# Designing a binder for an anti-anti-sigma factor: what each substitution did at the interface

The target is an anti-anti-sigma factor from Thermomonosporaceae.

Target sequence: MTVWRITDGEGGLDSGARAAAPRYDIVEHDTALLRIAAASASPRLQMSGEIDVSNAPDVGNALHAAQARMPGDLHVDLTAVEFVDVAGLRAFTKAARDLDEHGRLLVLHAVSPHIDRLFAMIGWHTSPGLQIHCRPRR

Starting binder: HSESEEEISEEEIERLIMERVRSLKRTAERNPELFIEILEELVEASKGNPKRKAILLRILELFGEEKVELPPVFARRVEELVREFKAQ

Computed backbone of the complex, before any changes:
């Protein structure tokens, strides 16, 4: 089991880190609505909050920066994301298409069943380069 | 999505459609260029899939009822895309 450390970052996010060592030491975006952090040591990002048209460009920029920083499949932790509008869904599918051109995948983890259904309803779940791993239904 | 045997109620489908309509409205109001790109991609994803075409048709009908004002160049592009979509 890998021990993870939560990044304290600027602004003191969490003082009570458990065994999960955060590897998300780059803060790409940090507003009241959405936080995006990336790992400097692996092609991983973590997002928390809500993604909508006001911040979908920031999601795209963070994904692009992570893609440029390291090779390999890009992994995004969406555990703390409960809402994504159509502009946000597009930011993910566009990043996936860009990665696919280089034989790489965008892998979305812990996607809520609601967001998974939204991808599927409009047919974007099969976008080139995209993999979606859904949270268990409750 | 109905690829599995899992049932999605008509109420849930309508709720998802309404979320998309509200999302498209916000996008059109805040960033019409992005809105056009999204609409183009929605139309493309519907090709060859009658269920997605029906869903997108419903979304576009409801979106039209919102009467979003767009700059003329974008409004003309929307009209072209909708015409092409309905003709396919």
């Amino acid at each position: 089991m890998t021990v993870w450390r939560i990044t304290d970052g600027e602004g003191g996010l969490d003082s009570g880190a458990r065994a999960a060592a955060p590897r998300y030491d780059i803060v790409e975006h940090d507003t009241a609505l959405l936080r995006i952090a990336a790992a400097s040591a692996s092609p991983r990002l973590q997002m928390s909050g809500e993604i909508d048209v006001s911040n979908a460009p920031d999601v795209g920029n963070a994904l692009h920066a992570a893609q440029a920083r390291m090779p390999g499949d890009l992994h995004v932790d969406l555990t703390a994301v409960e809402f994504v509008d159509v502009a946000g869904l597009r930011a993910f599918t566009k990043a996936a298409r860009d990665l696919d051109e280089h034989g790489r995948l965008l892998v979305l983890h812990a996607v809520s069943p609601h967001i998974d259904r939204l991808f599927a309803m409009i047919g974007w779940h099969t976008s080139p380069g995209l993999q979606i791993h859904c949270r268990p239904r409750r | 999505h109905s690829e599995s045997e899992e049932e999605i109620s008509e109420e849930e489908i309508e709720r998802l459609i309404m979320e998309r309509v509200r999302s498209l409205k916000r996008t059109a109001e805040r960033n019409p260029e992005l809105f056009i790109e999204i609409l183009e991609e929605l139309v493309e994803a519907s090709k060859g899939n009658p269920k997605r075409k029906a869903i997108l048709l419903r979304i576009l009908e409801l979106f039209g009822e919102e009467k979003v004002e767009l700059p003329p160049v974008f409004a003309r592009r929307v009209e072209e895309l909708v015409r092409e979509f309905k003709a396919q």

All the structures here are computed, and so is every effect on binding: each is a call based on how a structure prediction model scored the interface, not a measurement.

## Helix 1 beside target Val86

The first variant combined Ser23Gly with Ile59Val. Ser23 sits on binder helix 1, where its side chain hydrogen-bonded to the backbone of target Val86 and rested against that residue. Ile59, on helix 3, had no steady contact with the target. The pair is predicted to strengthen binding by a large margin, and it became the running best. Gly23 only grazes target Asp85 and Val86, so a hydrogen bond was given up. Elsewhere, binder Arg20 picked up contact with target Ile122, and binder Glu41 with target Trp124. Perhaps losing the Ser side chain made room at a tight spot, but the contacts don't prove it, and the two substitutions weren't separated.

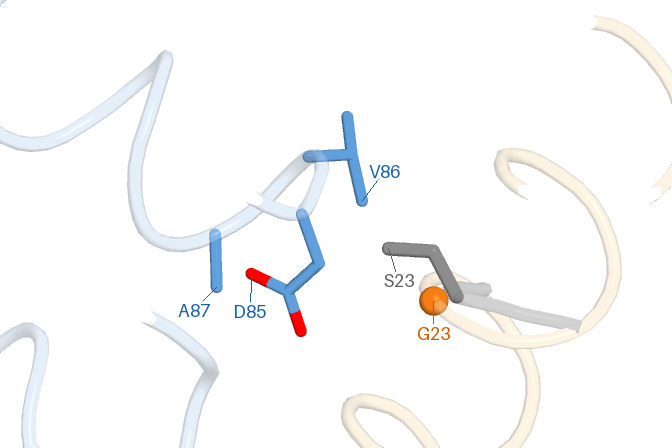
Ser23Gly beside target Asp85, Val86 and Ala87, with the old side chain in gray, the new one in orange and the target's residues in blue. Here and below, any dashes link polar atoms that lie close in one sampled model; only those that persist from model to model count as bonds in the text.

## The N-terminal loop, helix 1 and the target's arginines

Next came Ile8Phe, Glu19Val and Glu41Asp together. Ile8, in the loop before helix 1, lay against target Arg117. Glu19, on helix 1, touched target Phe83 and hydrogen-bonded to His114. Glu41, on helix 2, formed salt bridges with target Arg90 and Arg97 and leaned on Trp124. This variant came out ahead in the prediction and replaced the running best. Phe8 still covers Arg117 and now reaches target Ala120 and Met121 as well, which suits a larger, aromatic side chain. Val19 makes only light contact with Phe83, His114 and Leu118, while Asp41 keeps both salt bridges and the Trp124 contact. The gain belongs to the trio, since no one substitution was tested alone.

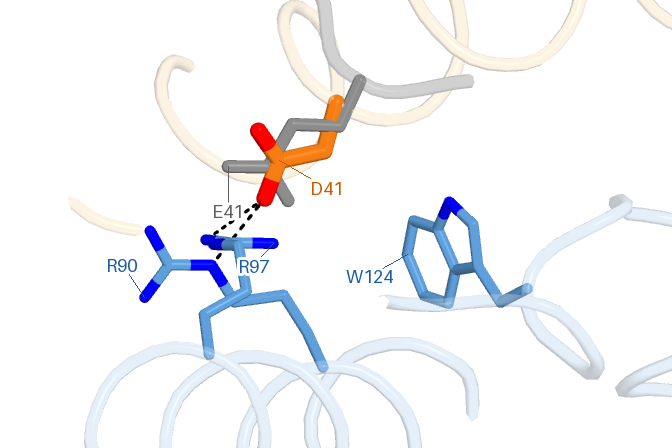
Glu41Asp beside target Arg90, Arg97 and Trp124.

A variant with Arg15Tyr, Asp41Phe and Ala45Glu followed. Arg15, on helix 1, hydrogen-bonded to target His114. Asp41 held its two arginines and Trp124, and Ala45, further along helix 2, lightly brushed Ile122 and Trp124. The combination ranked far lower than the running best, which stayed in place. The model could not settle on how this binder docks, so there are no new contacts to read. One likely contributor is Phe41, which has no negative charge to offer Arg90 and Arg97, though the other two changes may share the blame.

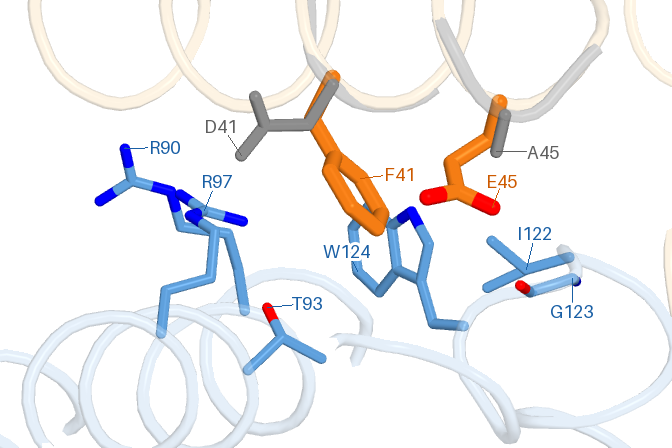
Asp41Phe and Ala45Glu, laid onto the earlier design's pose, near target Arg90, Thr93, Arg97, Ile122, Gly123 and Trp124.

Glu37Ala was tried by itself. Glu37 is on helix 2, one turn before Asp41, and it both lay along target Arg90 and formed a salt bridge with it. Removing it is expected to enhance affinity, and the variant became the running best. Ala37 makes only slight contact with Arg90. The contacts don't explain why losing a salt bridge should help. Asp41 still pairs with the same arginine, so the second acid may simply have been dispensable.

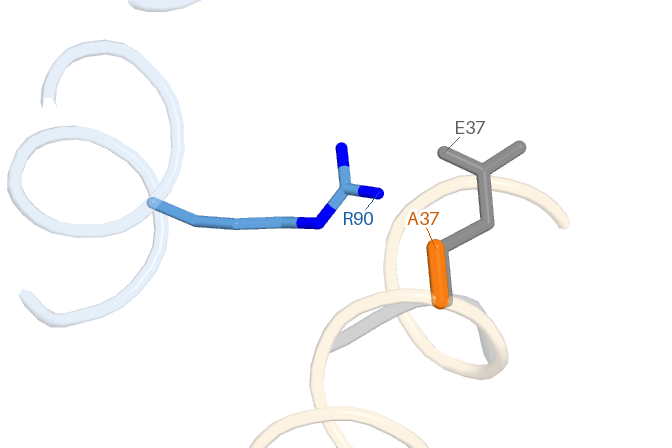
Glu37Ala beside target Arg90.

## The greasy face of helix 1

Ile13Ala trimmed a residue near the start of helix 1 that made light contact with target Met121. The prediction hardly moved, and the running best was kept. Ala13 touches Met121 just as lightly, so the larger side chain was probably contributing little there.

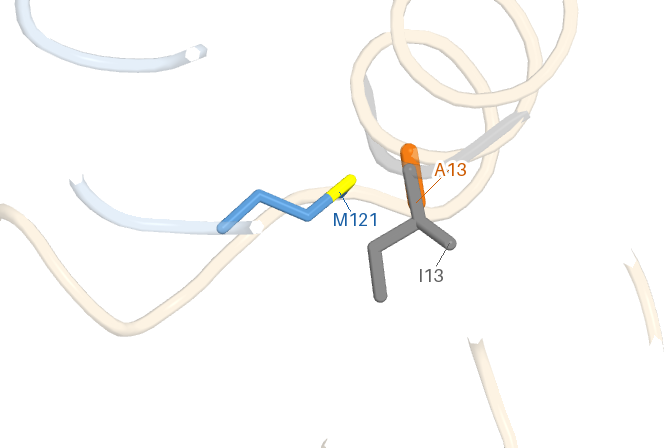
Ile13Ala beside target Met121.

Leu24Ile was another single substitution, on helix 1 where Leu24 rested against target Val86. It is predicted to weaken binding, so Leu24 stayed. The two side chains are equally greasy and equal in size, but they branch at different points, and Ile24 has only a faint contact with Val86. The likely reason is shape: Leu seems to fill this spot better.

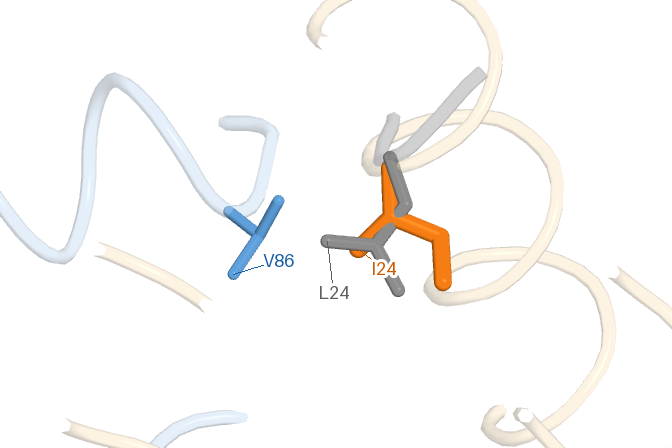
Leu24Ile beside target Val86.

The following variant paired Ile17Lys with Leu34Ile. Ile17, on helix 1, had no steady contact with the target, and Leu34, at the start of helix 2, lightly touched target Val53, Ala87 and Arg90. Together they fell far behind in the prediction, and the running best was unchanged. No trustworthy docked arrangement came out, so the new contacts are unknown. Putting a charge in place of a greasy residue at position 17 is the more drastic change and the likelier cause, but the pair was not split.

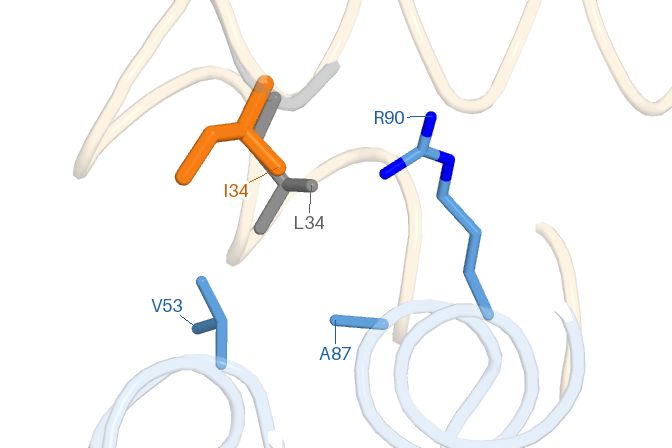
Leu34Ile, laid onto the earlier design's pose, near target Val53, Ala87 and Arg90.

## The N-terminal loop and helix 2 again

Glu6Lys, Phe8Arg and Leu34Gln were combined next. Glu6, in the N-terminal loop, formed a salt bridge with target Arg117. Phe8 covered Arg117, Ala120 and Met121, and Leu34 had its light contacts with Val53, Ala87 and Arg90. This variant is expected to reduce affinity severely and was dropped. Its placement on the target was again too uncertain to interpret. Lys6 and Arg8 would both bring positive charge towards the positively charged Arg117, so repulsion is a reasonable suspect, with Leu34Gln as a possible accomplice.

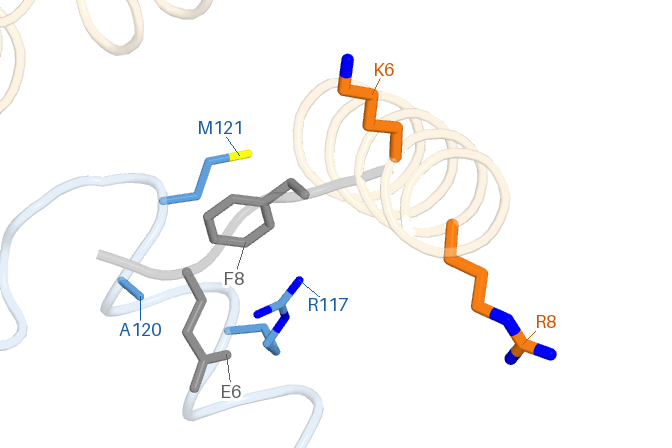
Phe8Arg and Glu6Lys, laid onto the earlier design's pose, near target Arg117, Ala120 and Met121.

Another variant carried Glu6Asp, Ala37Ile and Asp41Ser. Glu6 paired with target Arg117, and Ala37 lightly touched Arg90. Asp41 bridged to Arg90 and Arg97, leaned on Trp124, and hydrogen-bonded to Trp124 through its own backbone. The set ranked far below the running best, which stood. The model gave no dependable pose here either. Asp6 keeps its negative charge, whereas Ser41 loses the charge that paired with two arginines, so position 41 is the more probable source of trouble. The bulkier Ile37 can't be excluded.

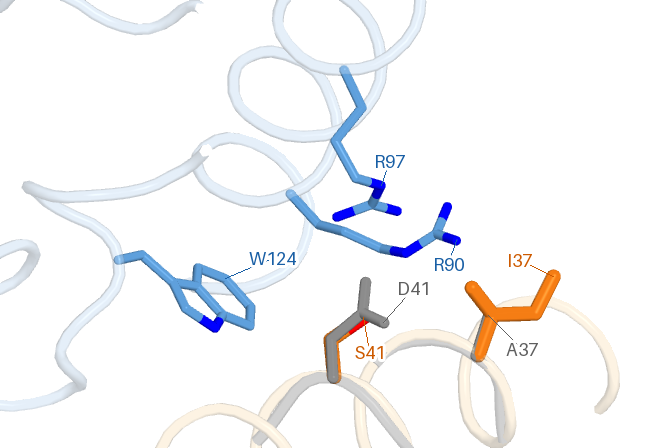
Asp41Ser and Ala37Ile, laid onto the earlier design's pose, near target Arg90, Arg97 and Trp124.

Glu7Lys, Leu42Ala and Ala45Leu went in together. Glu7, in the N-terminal loop, hydrogen-bonded to target Arg117 through its backbone. Leu42, on helix 2, nestled against Ile122 and Trp124, and Ala45 lightly touched Ile122, Gly123 and Trp124. The result was a steep predicted loss, and none of the three was carried forward. Lys7 keeps the backbone hydrogen bond, and Leu45 makes fuller contact with Gly123 and Trp124, but Ala42 only skims Trp124 and Asp41 loses its backbone hydrogen bond to that residue. These mixed changes hardly account for so large a drop. Lys7 also puts a positive charge near Arg117, which may have hurt.

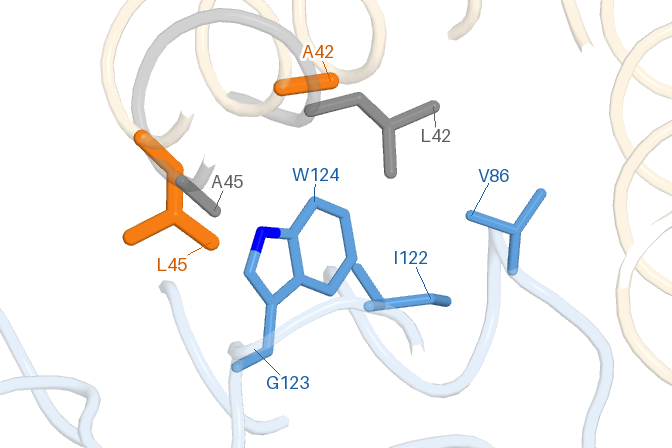
Ala45Leu and Leu42Ala near target Val86, Ile122, Gly123 and Trp124.

## Helix 1 between target Val86 and Ile122

This variant joined Ser4Asn, Arg20Val and Glu33Asp. Ser4, in the N-terminal loop, and Glu33, on helix 2, had no steady contact with the target. Arg20, on helix 1, lay against target Val86 and Ile122. The combination ranked higher than the running best and took its place. Asn4 and Asp33 still make no steady contact. Val20 lightly touches Val86, Leu118, Met121 and Ile122, while binder Ile17 gained contact with Met121, Val19 with Leu118 and Ala37 with Arg90. An uncharged side chain plausibly suits these mostly greasy neighbors better than Arg, although the three substitutions were judged only as a set.

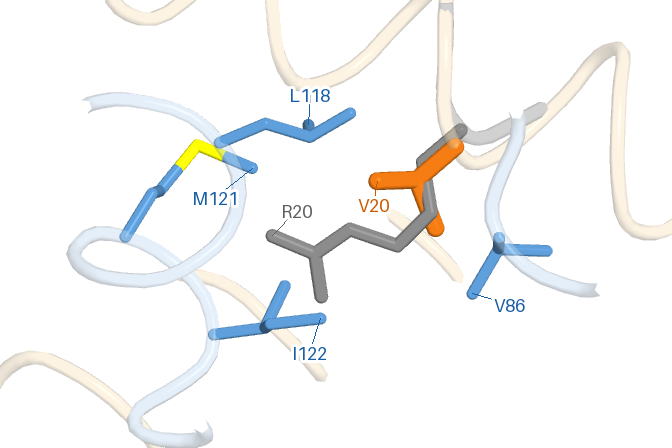
Arg20Val near target Val86, Leu118, Met121 and Ile122.

## Helix 2 against Arg90 and Trp124

Leu34Glu was paired with Leu42Ala. Leu34 had light contacts with target Val53, Ala87 and Arg90, and Leu42 sat against Ile122 and Trp124. The prediction came out level with the running best, which was retained. Glu34 now lies along Arg90 and forms a salt bridge with it, while Ala42 merely skims Trp124. The new charge pairing may have offset the lost greasy contact, but only the sum is known.

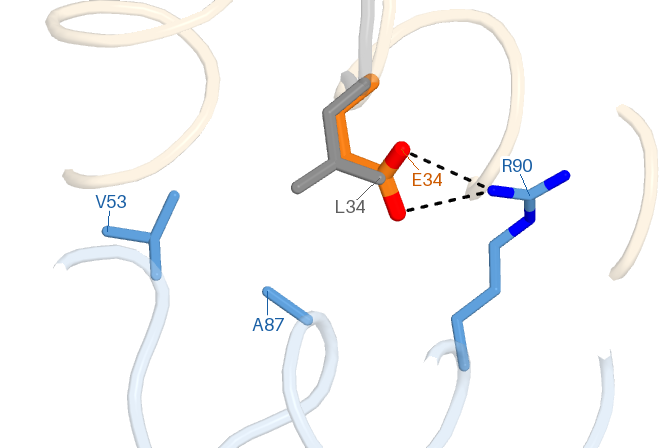
Leu34Glu near target Val53, Ala87 and Arg90.

## The Val53 and Asp85 edge, and the middle of helix 1

Arg30Glu reversed a charge near the end of helix 1, where Arg30 lay against target Val53. Predicted affinity was essentially unchanged, and Arg30 stayed. Glu30 still rests on Val53, and binder Arg26 switched its salt bridge from target Asp85 to target Asp52. The charge at position 30 seems to matter little, probably because its contact is with an uncharged residue.

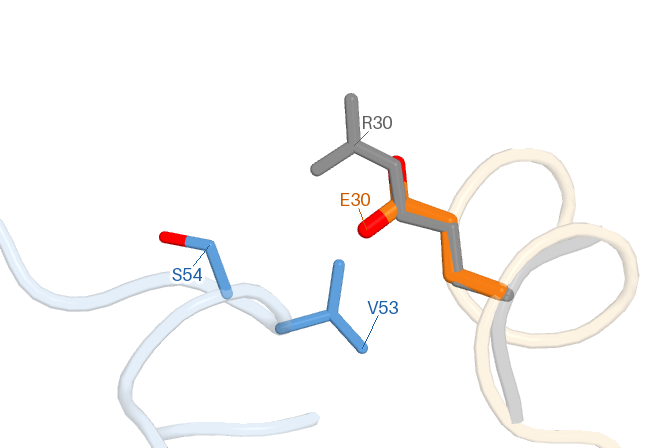
Arg30Glu near target Val53 and Ser54.

A variant with Glu3Trp and Leu16Ile came next. Glu3, near the binder's N-terminus, had no steady contact with the target, and Leu16, on helix 1, touched target Arg117, Leu118 and Met121. It ranked about even with the running best and was not adopted. Trp3 also finds no steady contact, and Ile16 touches the same three residues, so these two greasy side chains look interchangeable here. Other contacts shifted both ways: Glu6 lost its salt bridge with Arg117, while the side chain of Arg52 gained hydrogen bonds to the backbone of Ala120 and Met121.

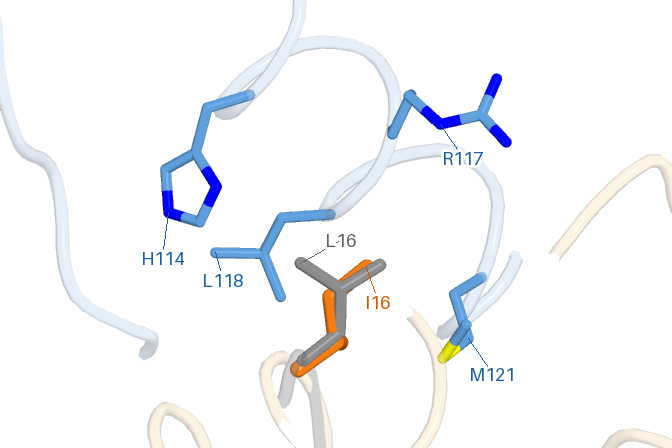
Leu16Ile near target His114, Arg117, Leu118 and Met121.

Ala37Ser returned to helix 2, where Ala37 now lay against target Arg90. No meaningful difference was predicted, and Ala37 was kept. Ser37 holds the same contact, which fits its being nearly as small. Arg26 lost its salt bridge with Asp85 in this model, without a visible penalty.

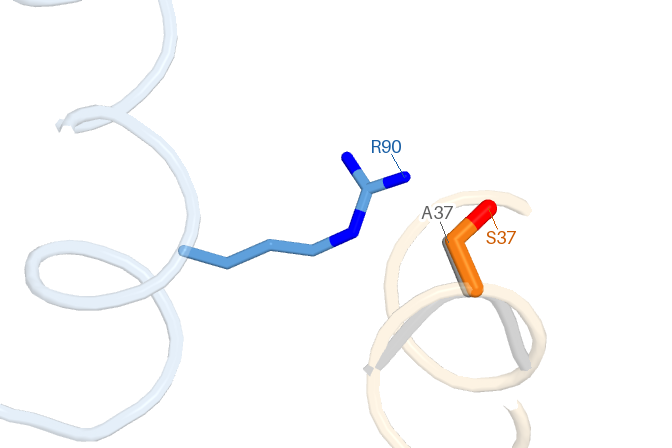
Ala37Ser beside target Arg90.

Arg26Ile tested that salt bridge directly, replacing the helix 1 residue that paired with target Asp85. The variant is expected to bind about as well as the running best, which remained. Ile26 rests against target Val53 instead, so a greasy contact may have made up for the lost charge pairing. The salt bridge between Glu6 and Arg117 also disappeared.

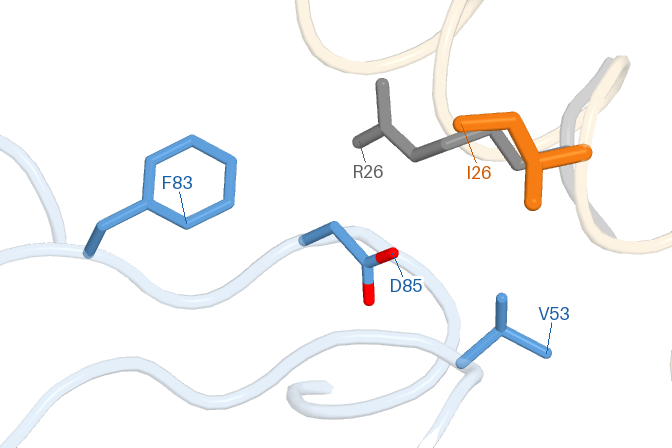
Arg26Ile near target Val53, Phe83 and Asp85.

## Positions 8 and 41 once more

Phe8Ile was combined with Arg30Ala. Phe8 covered target Arg117, Ala120 and Met121, and Arg30 lay against Val53. The prediction barely shifted, and neither substitution was kept. Ile8 touches only Arg117, Ala30 just grazes Val53, and several loop contacts vanished, including the Glu6 salt bridge and the Glu7 backbone hydrogen bond to Arg117. The contacts don't explain why so much loss cost so little.

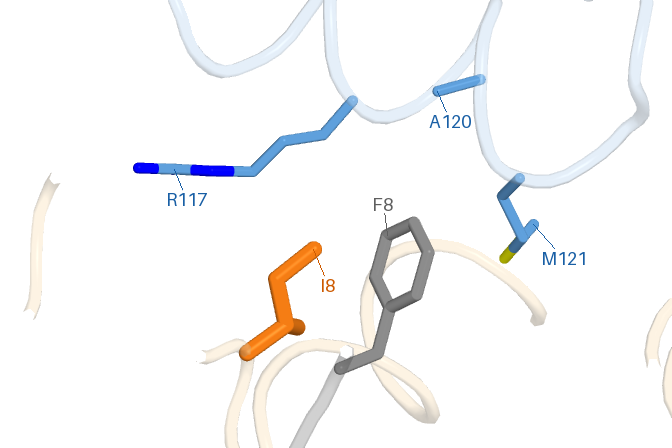
Phe8Ile near target Arg117, Ala120 and Met121.

Asp41Glu restored the longer acid on helix 2, where Asp41 bridged to target Arg90 and Arg97, leaned on Trp124 and hydrogen-bonded to it through its backbone. The two were predicted to be practically equal, so Asp41 stayed. Glu41 keeps all of those contacts and also lies along Arg90. Since both side chains carry the same negative charge, charge probably counts for more than length.

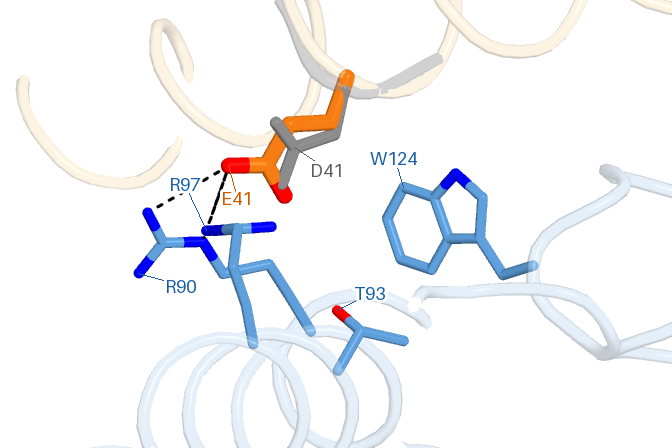
Asp41Glu near target Arg90, Thr93, Arg97 and Trp124.

The overall best was therefore the variant that brought in Ser4Asn, Arg20Val and Glu33Asp on top of the earlier gains. It is predicted to bind far better than the starting design, with a confidently modelled interface.

Final binder: HSENEEEFSEEEIERLIMVVVRGLKRTAERNPDLFIAILEDLVEASKGNPKRKAILLRVLELFGEEKVELPPVFARRVEELVREFKAQ

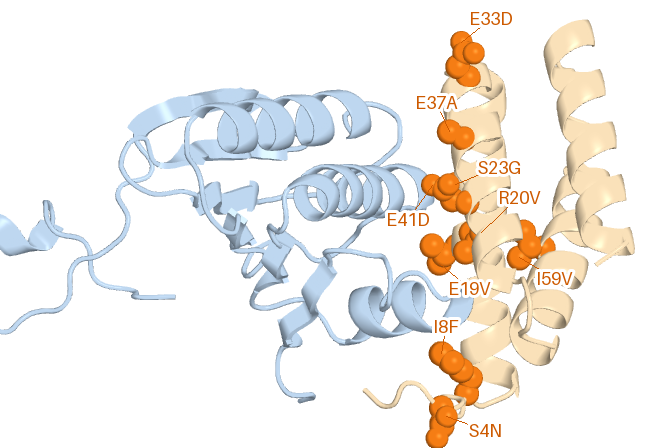
The whole final complex, with the target in pale blue, the binder in pale orange and the side chains that differ from the start as orange spheres.

## What this target wants from a binder

The predictions favor an acid at position 41, facing target Arg90 and Arg97. Asp and Glu scored alike, while Phe and Ser appeared only in variants that fell far behind. One turn earlier, position 37 favors a small side chain: Ala beat Glu, and Ser matched Ala.

Along helix 1, the predictions favor greasy residues towards target Val86, Leu118, Met121 and Ile122. Leu24 is the clearest case, as even Ile did worse there. Position 16 accepted Leu or Ile, and position 13 tolerated Ala. Val19 and Val20 arrived in winning groups, as did Gly23, so their individual shares remain uncertain.

Near target Arg117, an uncharged, greasy residue at position 8 looks suitable, with Phe or Ile. Added positive charge at positions 6, 7 or 8 is best avoided, since it featured only in heavily losing combinations. The Glu6 salt bridge itself came and went without clear cost.

Positions 26 and 30, near target Val53 and Asp85, look forgiving. Position 42 is unresolved: Ala was level in one pairing and part of a large loss in another. Larger residues at 45 and Lys at 17 also look risky, though neither was tested alone.